The surface covered by the binder lay mainly on two helical stretches of DNA polymerase III subunit psi from Agarivorans. One presented a patch of small, largely nonpolar residues, and the other carried a tryptophan beside a cluster of lysine and arginine side chains. The binder, an 85-residue minibinder, met this surface with its third and fourth helices.

The target sequence, which may be a single domain of the protein, was: MMIDKQARQYLQEMDIDVWLKRATPVSKTLRASQSWPLVLIIEPAVLEQHLALFKGIVAAMKLEWADIHICSAAHFPEAIDSWVLWADPLNTAPKHSKILFCDPQQLASDKQAKRILWQQICAQILKQA

The starting binder sequence was: SQLETIISIMEKILAQVEEPEKKLIDELERAVNSSTVLSDIQRDFGQLIVRALRSGKAPVDKLTALLSFLIDILEVDVEEMKRNN

Computed backbone of the complex, before any changes:
Amino acid sequence: MMIDKQARQYLQEMDIDVWLKRATPVSKTLRASQSWPLVLIIEPAVLEQHLALFKGIVAAMKLEWADIHICSAAHFPEAIDSWVLWADPLNTAPKHSKILFCDPQQLASDKQAKRILWQQICAQILKQA
Amino acid sequence: SQLETIISIMEKILAQVEEPEKKLIDELERAVNSSTVLSDIQRDFGQLIVRALRSGKAPVDKLTALLSFLIDILEVDVEEMKRNN
Repeated sequence: MMIDKQARQYLQEMDIDVWLKRATPVSKTLRASQSWPLVLIIEPAVLEQHLALFKGIVAAMKLEWADIHICSAAHFPEAIDSWVLWADPLNTAPKHSKILFCDPQQLASDKQAKRILWQQICAQILKQA
Repeated sequence: SQLETIISIMEKILAQVEEPEKKLIDELERAVNSSTVLSDIQRDFGQLIVRALRSGKAPVDKLTALLSFLIDILEVDVEEMKRNN
């Protein structure tokens, strides 16, 4: 019997993304601690409008999209030591020492804003040390 | 310029992102690795793109996003170099 289209699509979706590294999606669902490599604070509707942009930023950090924590400002996790990218210019961020700010609309329309954010990420988060 | 060459190769790859020619991927790798104007971080970024393209399994939307992001960053660097001439 030929594998039908639905079964083939399931196998394709279960295929481990080998891009960059062998980390599997399973590890993201089993994160037991709040030690994410990055926390992205952004409203769901805004993320949908800028999804490719933020996937590009996360990939450029050598991170898997599945491994980062994404939530709105209202659900900002307490007591984390992760770097935070606060992409919500309309809400005041809580006190957190490891934080960078961006405006998704500005990033989408201004290449200089992208370059400035990337320079901050490299200098402060990646530190290349 | 070296940056304009790298941008041009990346734009050609982006136009073929579903099945990029191996020749273009090899050209990108050579241009990235031999560049004297890329920072270490920008070179790492370019090498990341080359590895993702060669894997043959990177989703098109991720490749598109990664290429587009680096192109935008490098275009600002080109504009700054031209302004400072």

All structures and effects on binding came from computational prediction, and none was measured. Each design added one mutation to the best sequence so far, called the working design, and was compared with it.

The first design carried Asp72Trp in the binder's fourth helix, where the aspartate had rested against target Lys111 and Lys114 and formed a salt bridge with the latter. With this mutation, predicted binding to the target became far worse, and the starting sequence was kept. The variant could not be placed reliably on the target. A bulky, uncharged indole was probably a poor substitute for a carboxylate among these lysines.

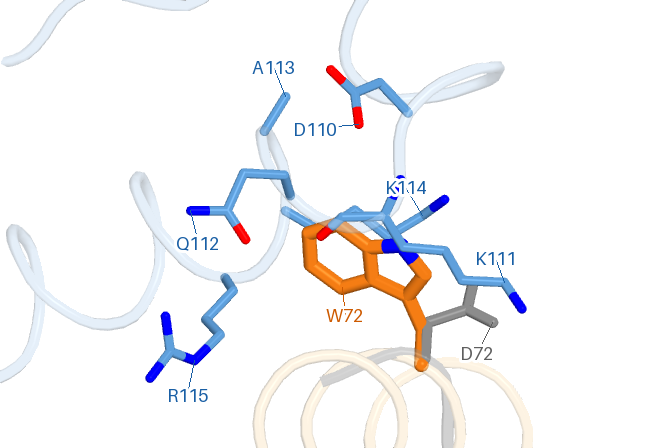
Asp72Trp is overlaid on the earlier design's pose, with the old side chain in gray, the new one in orange and target residues, including Lys111, Lys114 and Arg115, in blue. Throughout, dashed lines are the polar contacts of just the one model drawn; a bond that most other predictions lack is treated as absent in the text.

Val76Asp changed a residue one turn further along that helix, where valine had packed against target Lys111, Gln112 and Arg115. After the mutation, the computed affinity was much lower, so valine stayed. No dependable bound arrangement emerged. Although the surroundings were positively charged, valine presumably covered the hydrocarbon portions of these long side chains, and an aspartate there may have had to shed water without reaching a charged partner.

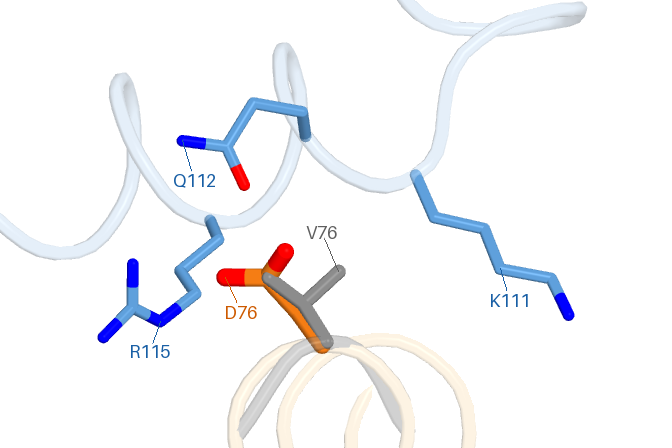
Val76Asp is laid onto the earlier design's pose beside target Lys111, Gln112 and Arg115.

Ala65Gly removed a methyl group from the fourth helix that had only grazed target Ala52 and Gly56. The variant showed greatly improved predicted binding and became the working design. Glycine made equally faint contact with those residues, but binder Ile41 now reached target Ala129, and binder Asp61 settled against target Lys55. Glycine usually costs some helix stability, so the gain suggested that removing the side chain let the binder seat more closely.

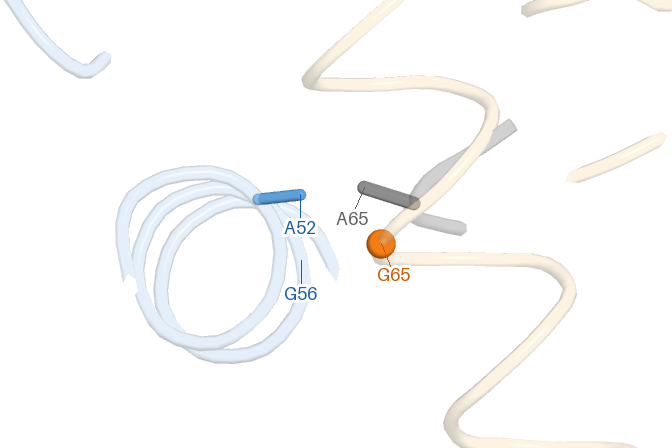
Ala65Gly is shown opposite target Ala52 and Gly56.

In the third helix, Ile41His replaced a side chain that had lain against target Trp118, Cys122, Gln128 and Ala129. Modelled affinity increased relative to the working design, and the mutation was carried forward with Ala65Gly. Histidine kept the packing with Cys122 and Gln128, gave up that with Trp118 and Ala129, and formed a hydrogen bond to the backbone of Gln128. A ring able both to pack and to hydrogen-bond appeared to suit this loop at the end of the target chain.

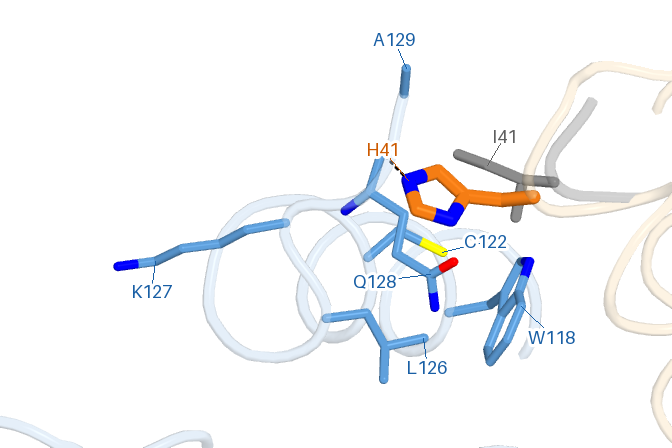
Ile41His is shown with target Trp118, Cys122, Gln128 and Ala129 among the surrounding residues.

Asp61Tyr altered a fourth-helix residue that had touched target Ala52 and Lys55 and made a salt bridge to the lysine. Owing to this mutation, the complex was predicted to weaken, and aspartate was retained. Tyrosine found no consistent partner, and the binder shifted on the target. Binder His41 and Phe69 gained packing with target Trp118 and Ala60, respectively, while binder Lys62 parted from target Ala59. The lost charge pair had probably helped to hold this part of the helix in register.

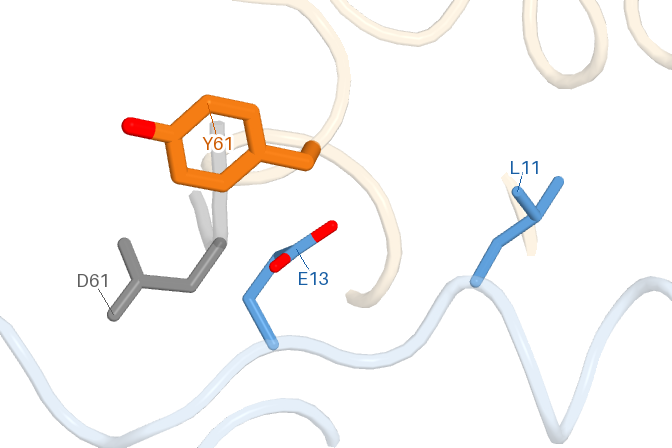
Asp61Tyr is shown near target Leu11 and Glu13, with the previous binder laid onto the new pose.

The next design carried Ile73Tyr, at a fourth-helix site where isoleucine had nestled against target Arg115 and Trp118. Here, predicted binding got much worse, and the mutation was dropped. The prediction gave no trustworthy placement for the binder. The long, rigid phenol side chain may not have fitted the space beside the target's tryptophan.

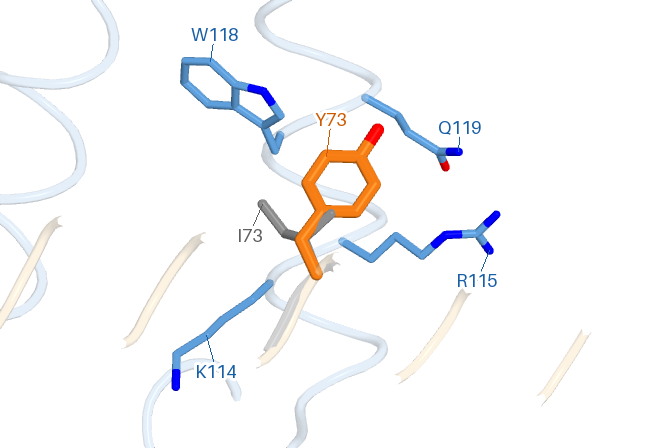
Ile73Tyr is shown with target Lys114, Arg115, Trp118 and Gln119.

Glu80Asp shortened an acidic side chain near the end of the fourth helix that had formed a salt bridge with target Arg115. After this change, the expected affinity was about the same, and the working design kept glutamate. Aspartate made the same salt bridge, which suggested that the flexible arginine could accommodate a partner shorter by one methylene group.

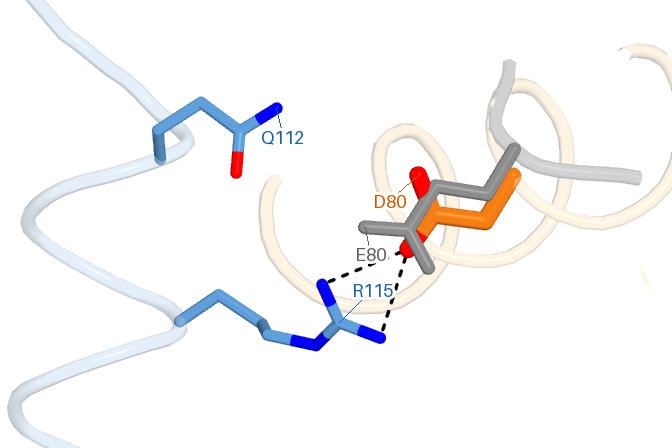
Glu80Asp is shown beside target Gln112 and Arg115.

Ile73Pro replaced the binder isoleucine that lay against target Arg115 and Trp118. The variant showed sharply reduced binding in the prediction and was not kept. Its position on the target was too uncertain for contacts to be assigned. Proline lacks the amide hydrogen needed for helical hydrogen bonding, so it probably distorted the fourth helix as well as removing the isoleucine's packing.

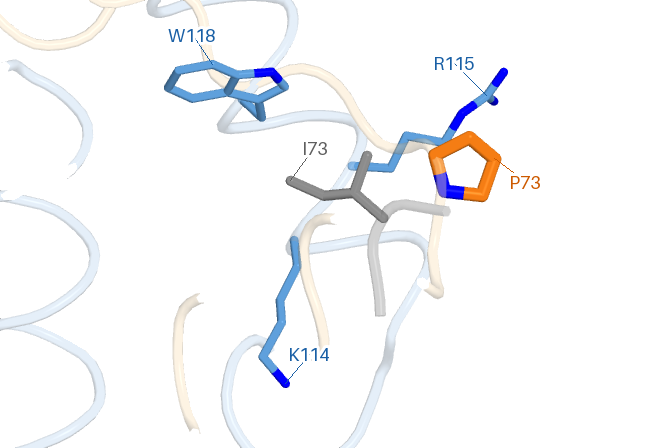
Ile73Pro is overlaid on the earlier design's pose with target Lys114, Arg115 and Trp118.

Leu66Phe put an aromatic ring on the fourth helix where leucine had covered target Gly56, Ala59 and Ala60. Computed affinity was roughly maintained, and the working design stayed as it was. Phenylalanine lay against target Lys55, Gly56 and Ala59. Binder His41 gained a hydrogen bond to target Lys62, and both it and binder Gln42 packed against target Trp118, while binder Lys62 lost contact with target Ala59. This shallow patch seemed to accept the ring through a rearrangement that brought no net benefit.

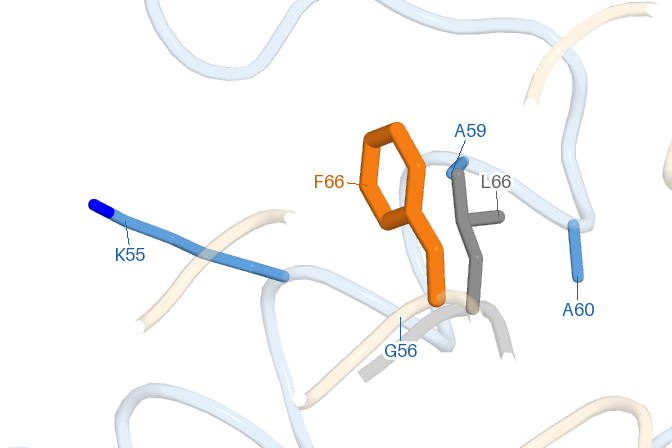
Leu66Phe is shown against target Lys55, Gly56, Ala59 and Ala60.

Asp77Ser removed a fourth-helix carboxylate that had paired with target Arg115. As a result, the modelled complex weakened, and the mutation was set aside. Serine only brushed the arginine. A side chain that was both very short and neutral probably offered too little in place of the salt bridge.

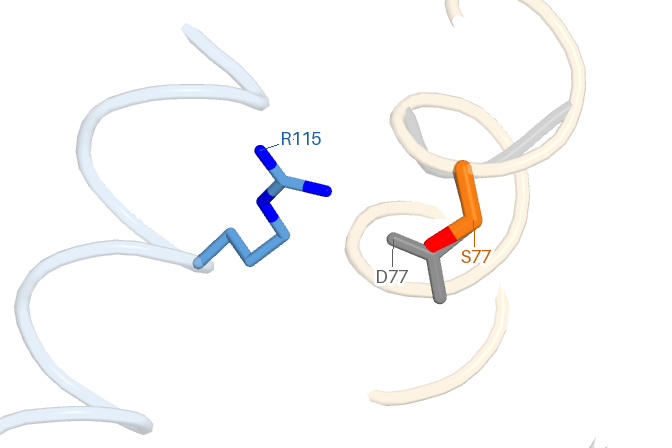
Asp77Ser is shown with target Arg115, the previous binder having been laid onto the new pose.

Leu66Met exchanged the binder leucine over target Gly56, Ala59 and Ala60 for an unbranched side chain. In this case, predicted binding got better, and the mutation joined the working design. Methionine itself packed only against Ala59. Elsewhere, binder His41 and Gln42 met target Trp118 and binder Asp44 met target Lys62, while binder Lys62 left target Ala59. The flexible side chain may have allowed the third helix to settle more favorably. The added tryptophan contacts were not a sufficient explanation, because they had also appeared with phenylalanine.

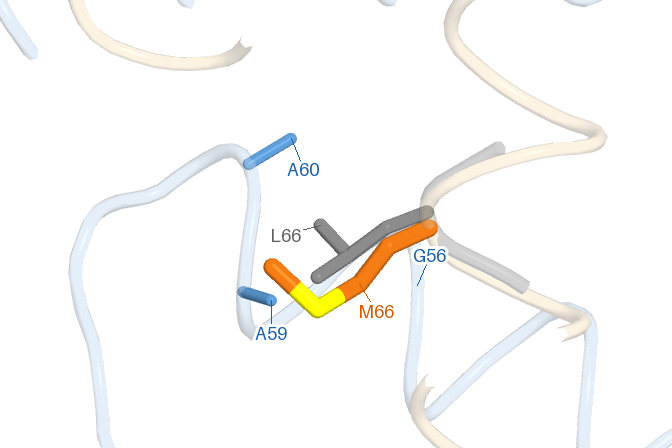
Leu66Met is shown against target Gly56, Ala59 and Ala60.

Gly65Leu introduced a branched hydrophobic side chain where the binder's glycine had scarcely touched target Ala52 and Gly56. After the mutation, predicted affinity was far lower, and glycine was retained. Leucine packed against target Ala52 and Lys55, but binder His41 and Gln42 lost target Trp118, and binder Asp44 lost target Lys62. The leucine probably acted as a wedge, gaining local contact at the expense of the third helix.

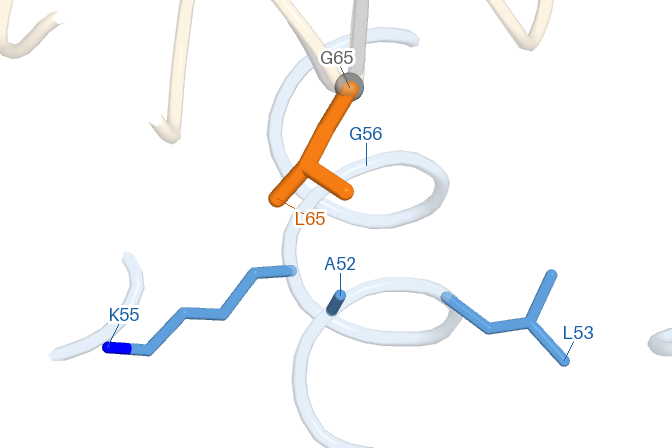
Gly65Leu is shown with target Ala52, Leu53, Lys55 and Gly56, with the previous binder overlaid on the new pose.

Asp77Gln substituted a neutral amide for the binder aspartate that formed a salt bridge with target Arg115. The variant showed essentially unchanged predicted binding and was not adopted. Glutamine made only marginal contact with the arginine, which gained packing from binder Glu80 and lost it from binder Ile73. Since serine and glutamine both gave up the salt bridge, that loss alone could not explain the serine result. Glutamine's greater helix propensity, or the repacking around the arginine, may have compensated.

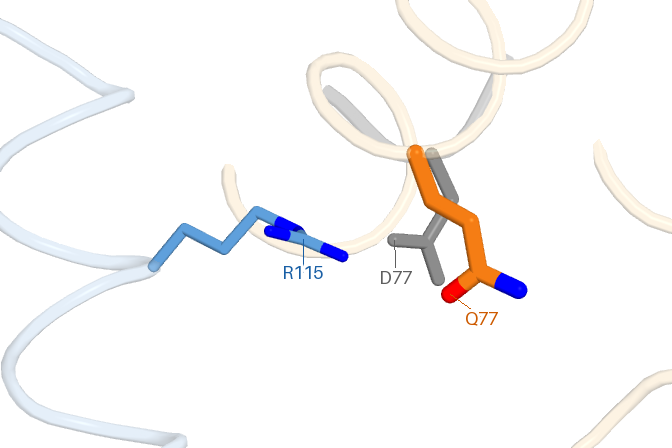
Asp77Gln is shown next to target Arg115.

Ile73Met placed a flexible, sulfur-containing side chain where isoleucine had contacted target Arg115 and Trp118. Relative to the working design, the expected affinity held about level, and isoleucine remained. Methionine packed against the same residues, consistent with a site that accepted a medium-sized hydrophobic side chain whether branched or not.

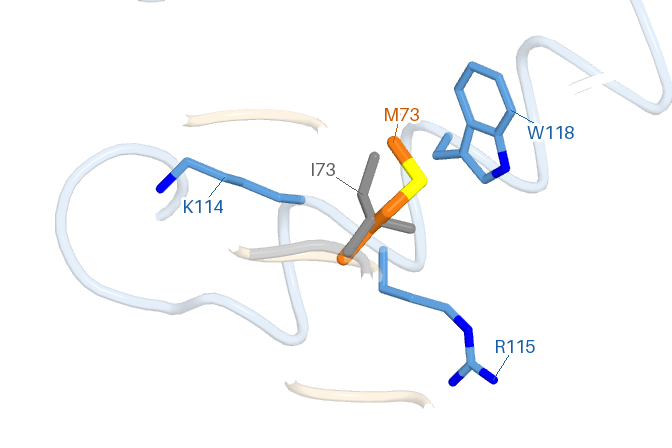
Ile73Met is shown with target Lys114, Arg115 and Trp118.

Gly65Asn added a small polar side chain at the binder position that lightly touched target Ala52 and Gly56. The mutation weakened the predicted complex and was not carried forward. Asparagine rested on target Ala52 and Lys55, while binder Gln42, Asp44 and Phe45 lost their contacts with target Trp118, Lys62 and Ala59, respectively. As with leucine, filling this gap appeared to loosen the seating of the third helix.

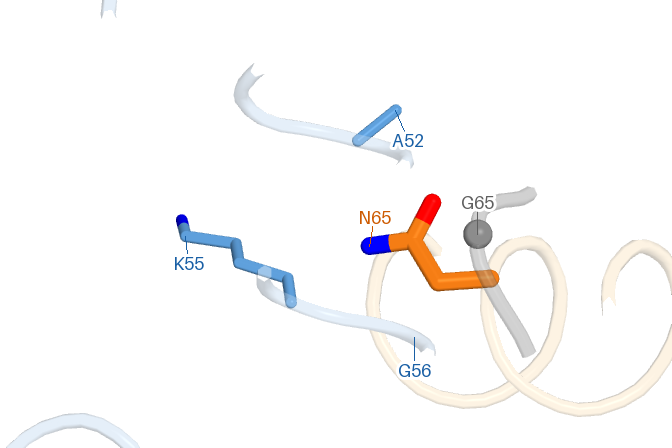
Gly65Asn is shown opposite target Ala52, Lys55 and Gly56.

Ile73Trp brought an indole to the site where isoleucine had packed against target Arg115 and Trp118. With this mutation, computed binding became far worse, leaving the working design unchanged. No reliable binding geometry was obtained. Together with the tyrosine and methionine designs, the result suggested that the site had room for an aliphatic chain but not for a large aromatic ring.

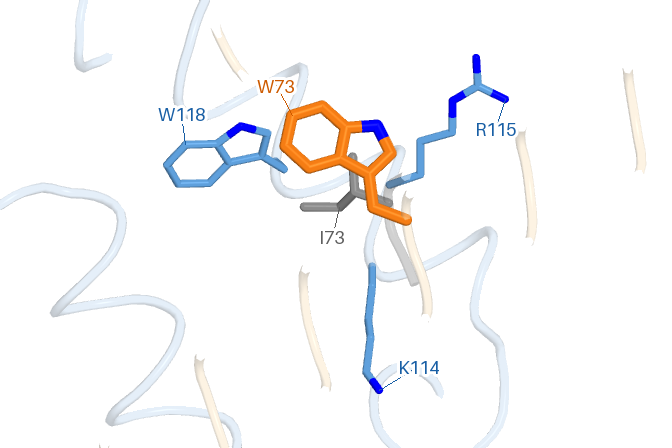
Ile73Trp is shown beside target Lys114, Arg115 and Trp118.

Gly65Glu set a long acidic side chain where glycine had skimmed target Ala52 and Gly56. Afterwards, the modelled affinity was much lower, and glycine was kept. Glutamate packed against target Ala52 and Leu53, but binder His41, Phe45 and Asp61 lost their packing with target Gln128, Ala59 and Lys55, respectively. Nonpolar, polar and charged residues had all ranked below glycine here, which pointed to lack of space as the shared cause, although the penalty did not simply follow size.

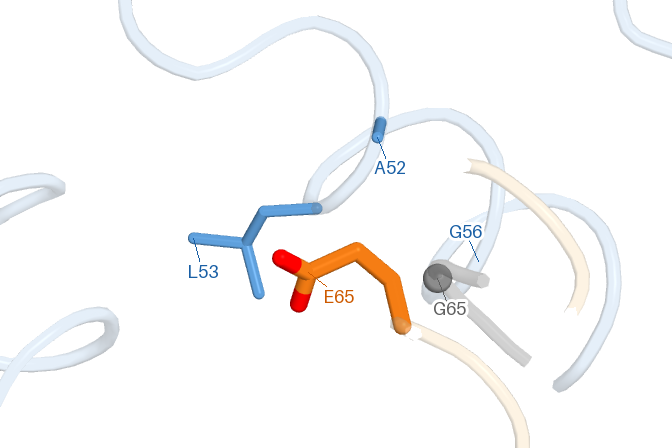
Gly65Glu is shown with target Ala52, Leu53 and Gly56.

The highest-ranked design of the series was Ile41His + Ala65Gly + Leu66Met. It was predicted to bind far better than the starting design, and its interface was modelled with confidence.

Its sequence was: SQLETIISIMEKILAQVEEPEKKLIDELERAVNSSTVLSDHQRDFGQLIVRALRSGKAPVDKLTGMLSFLIDILEVDVEEMKRNN

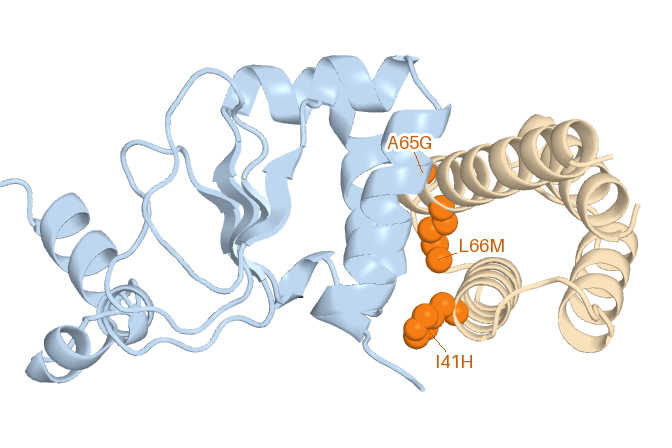
The whole final complex is shown with the target in pale blue, the binder in pale orange and the side chains changed by Ile41His + Ala65Gly + Leu66Met as orange spheres.

Overall, the predictions favored a closely seated hydrophobic core flanked by acidic residues. Binder Phe45 and Phe69, which were not varied, spanned target Ala60 and Trp118. Beside them, the preferred binder residues were a medium-sized aliphatic side chain, isoleucine or methionine, at position 73 and nonpolar valine at 76. Glycine at 65 left room for the target helix, flexible methionine at 66 ranked above leucine, and histidine at 41 combined packing with a polar ring near the target's terminal loop.

Around this core, the predictions favored binder aspartates at 61 and 72, facing target Lys55 and Lys114, although each was compared only with a large aromatic residue. The positions facing target Arg115 were more tolerant, with either acid serving at 80 and aspartate or glutamine at 77. The changes to avoid, by these predictions, were an added side chain at 65, proline or a large aromatic ring at 73, aspartate at 76, serine at 77, and bulky rings in place of the acids at 61 and 72.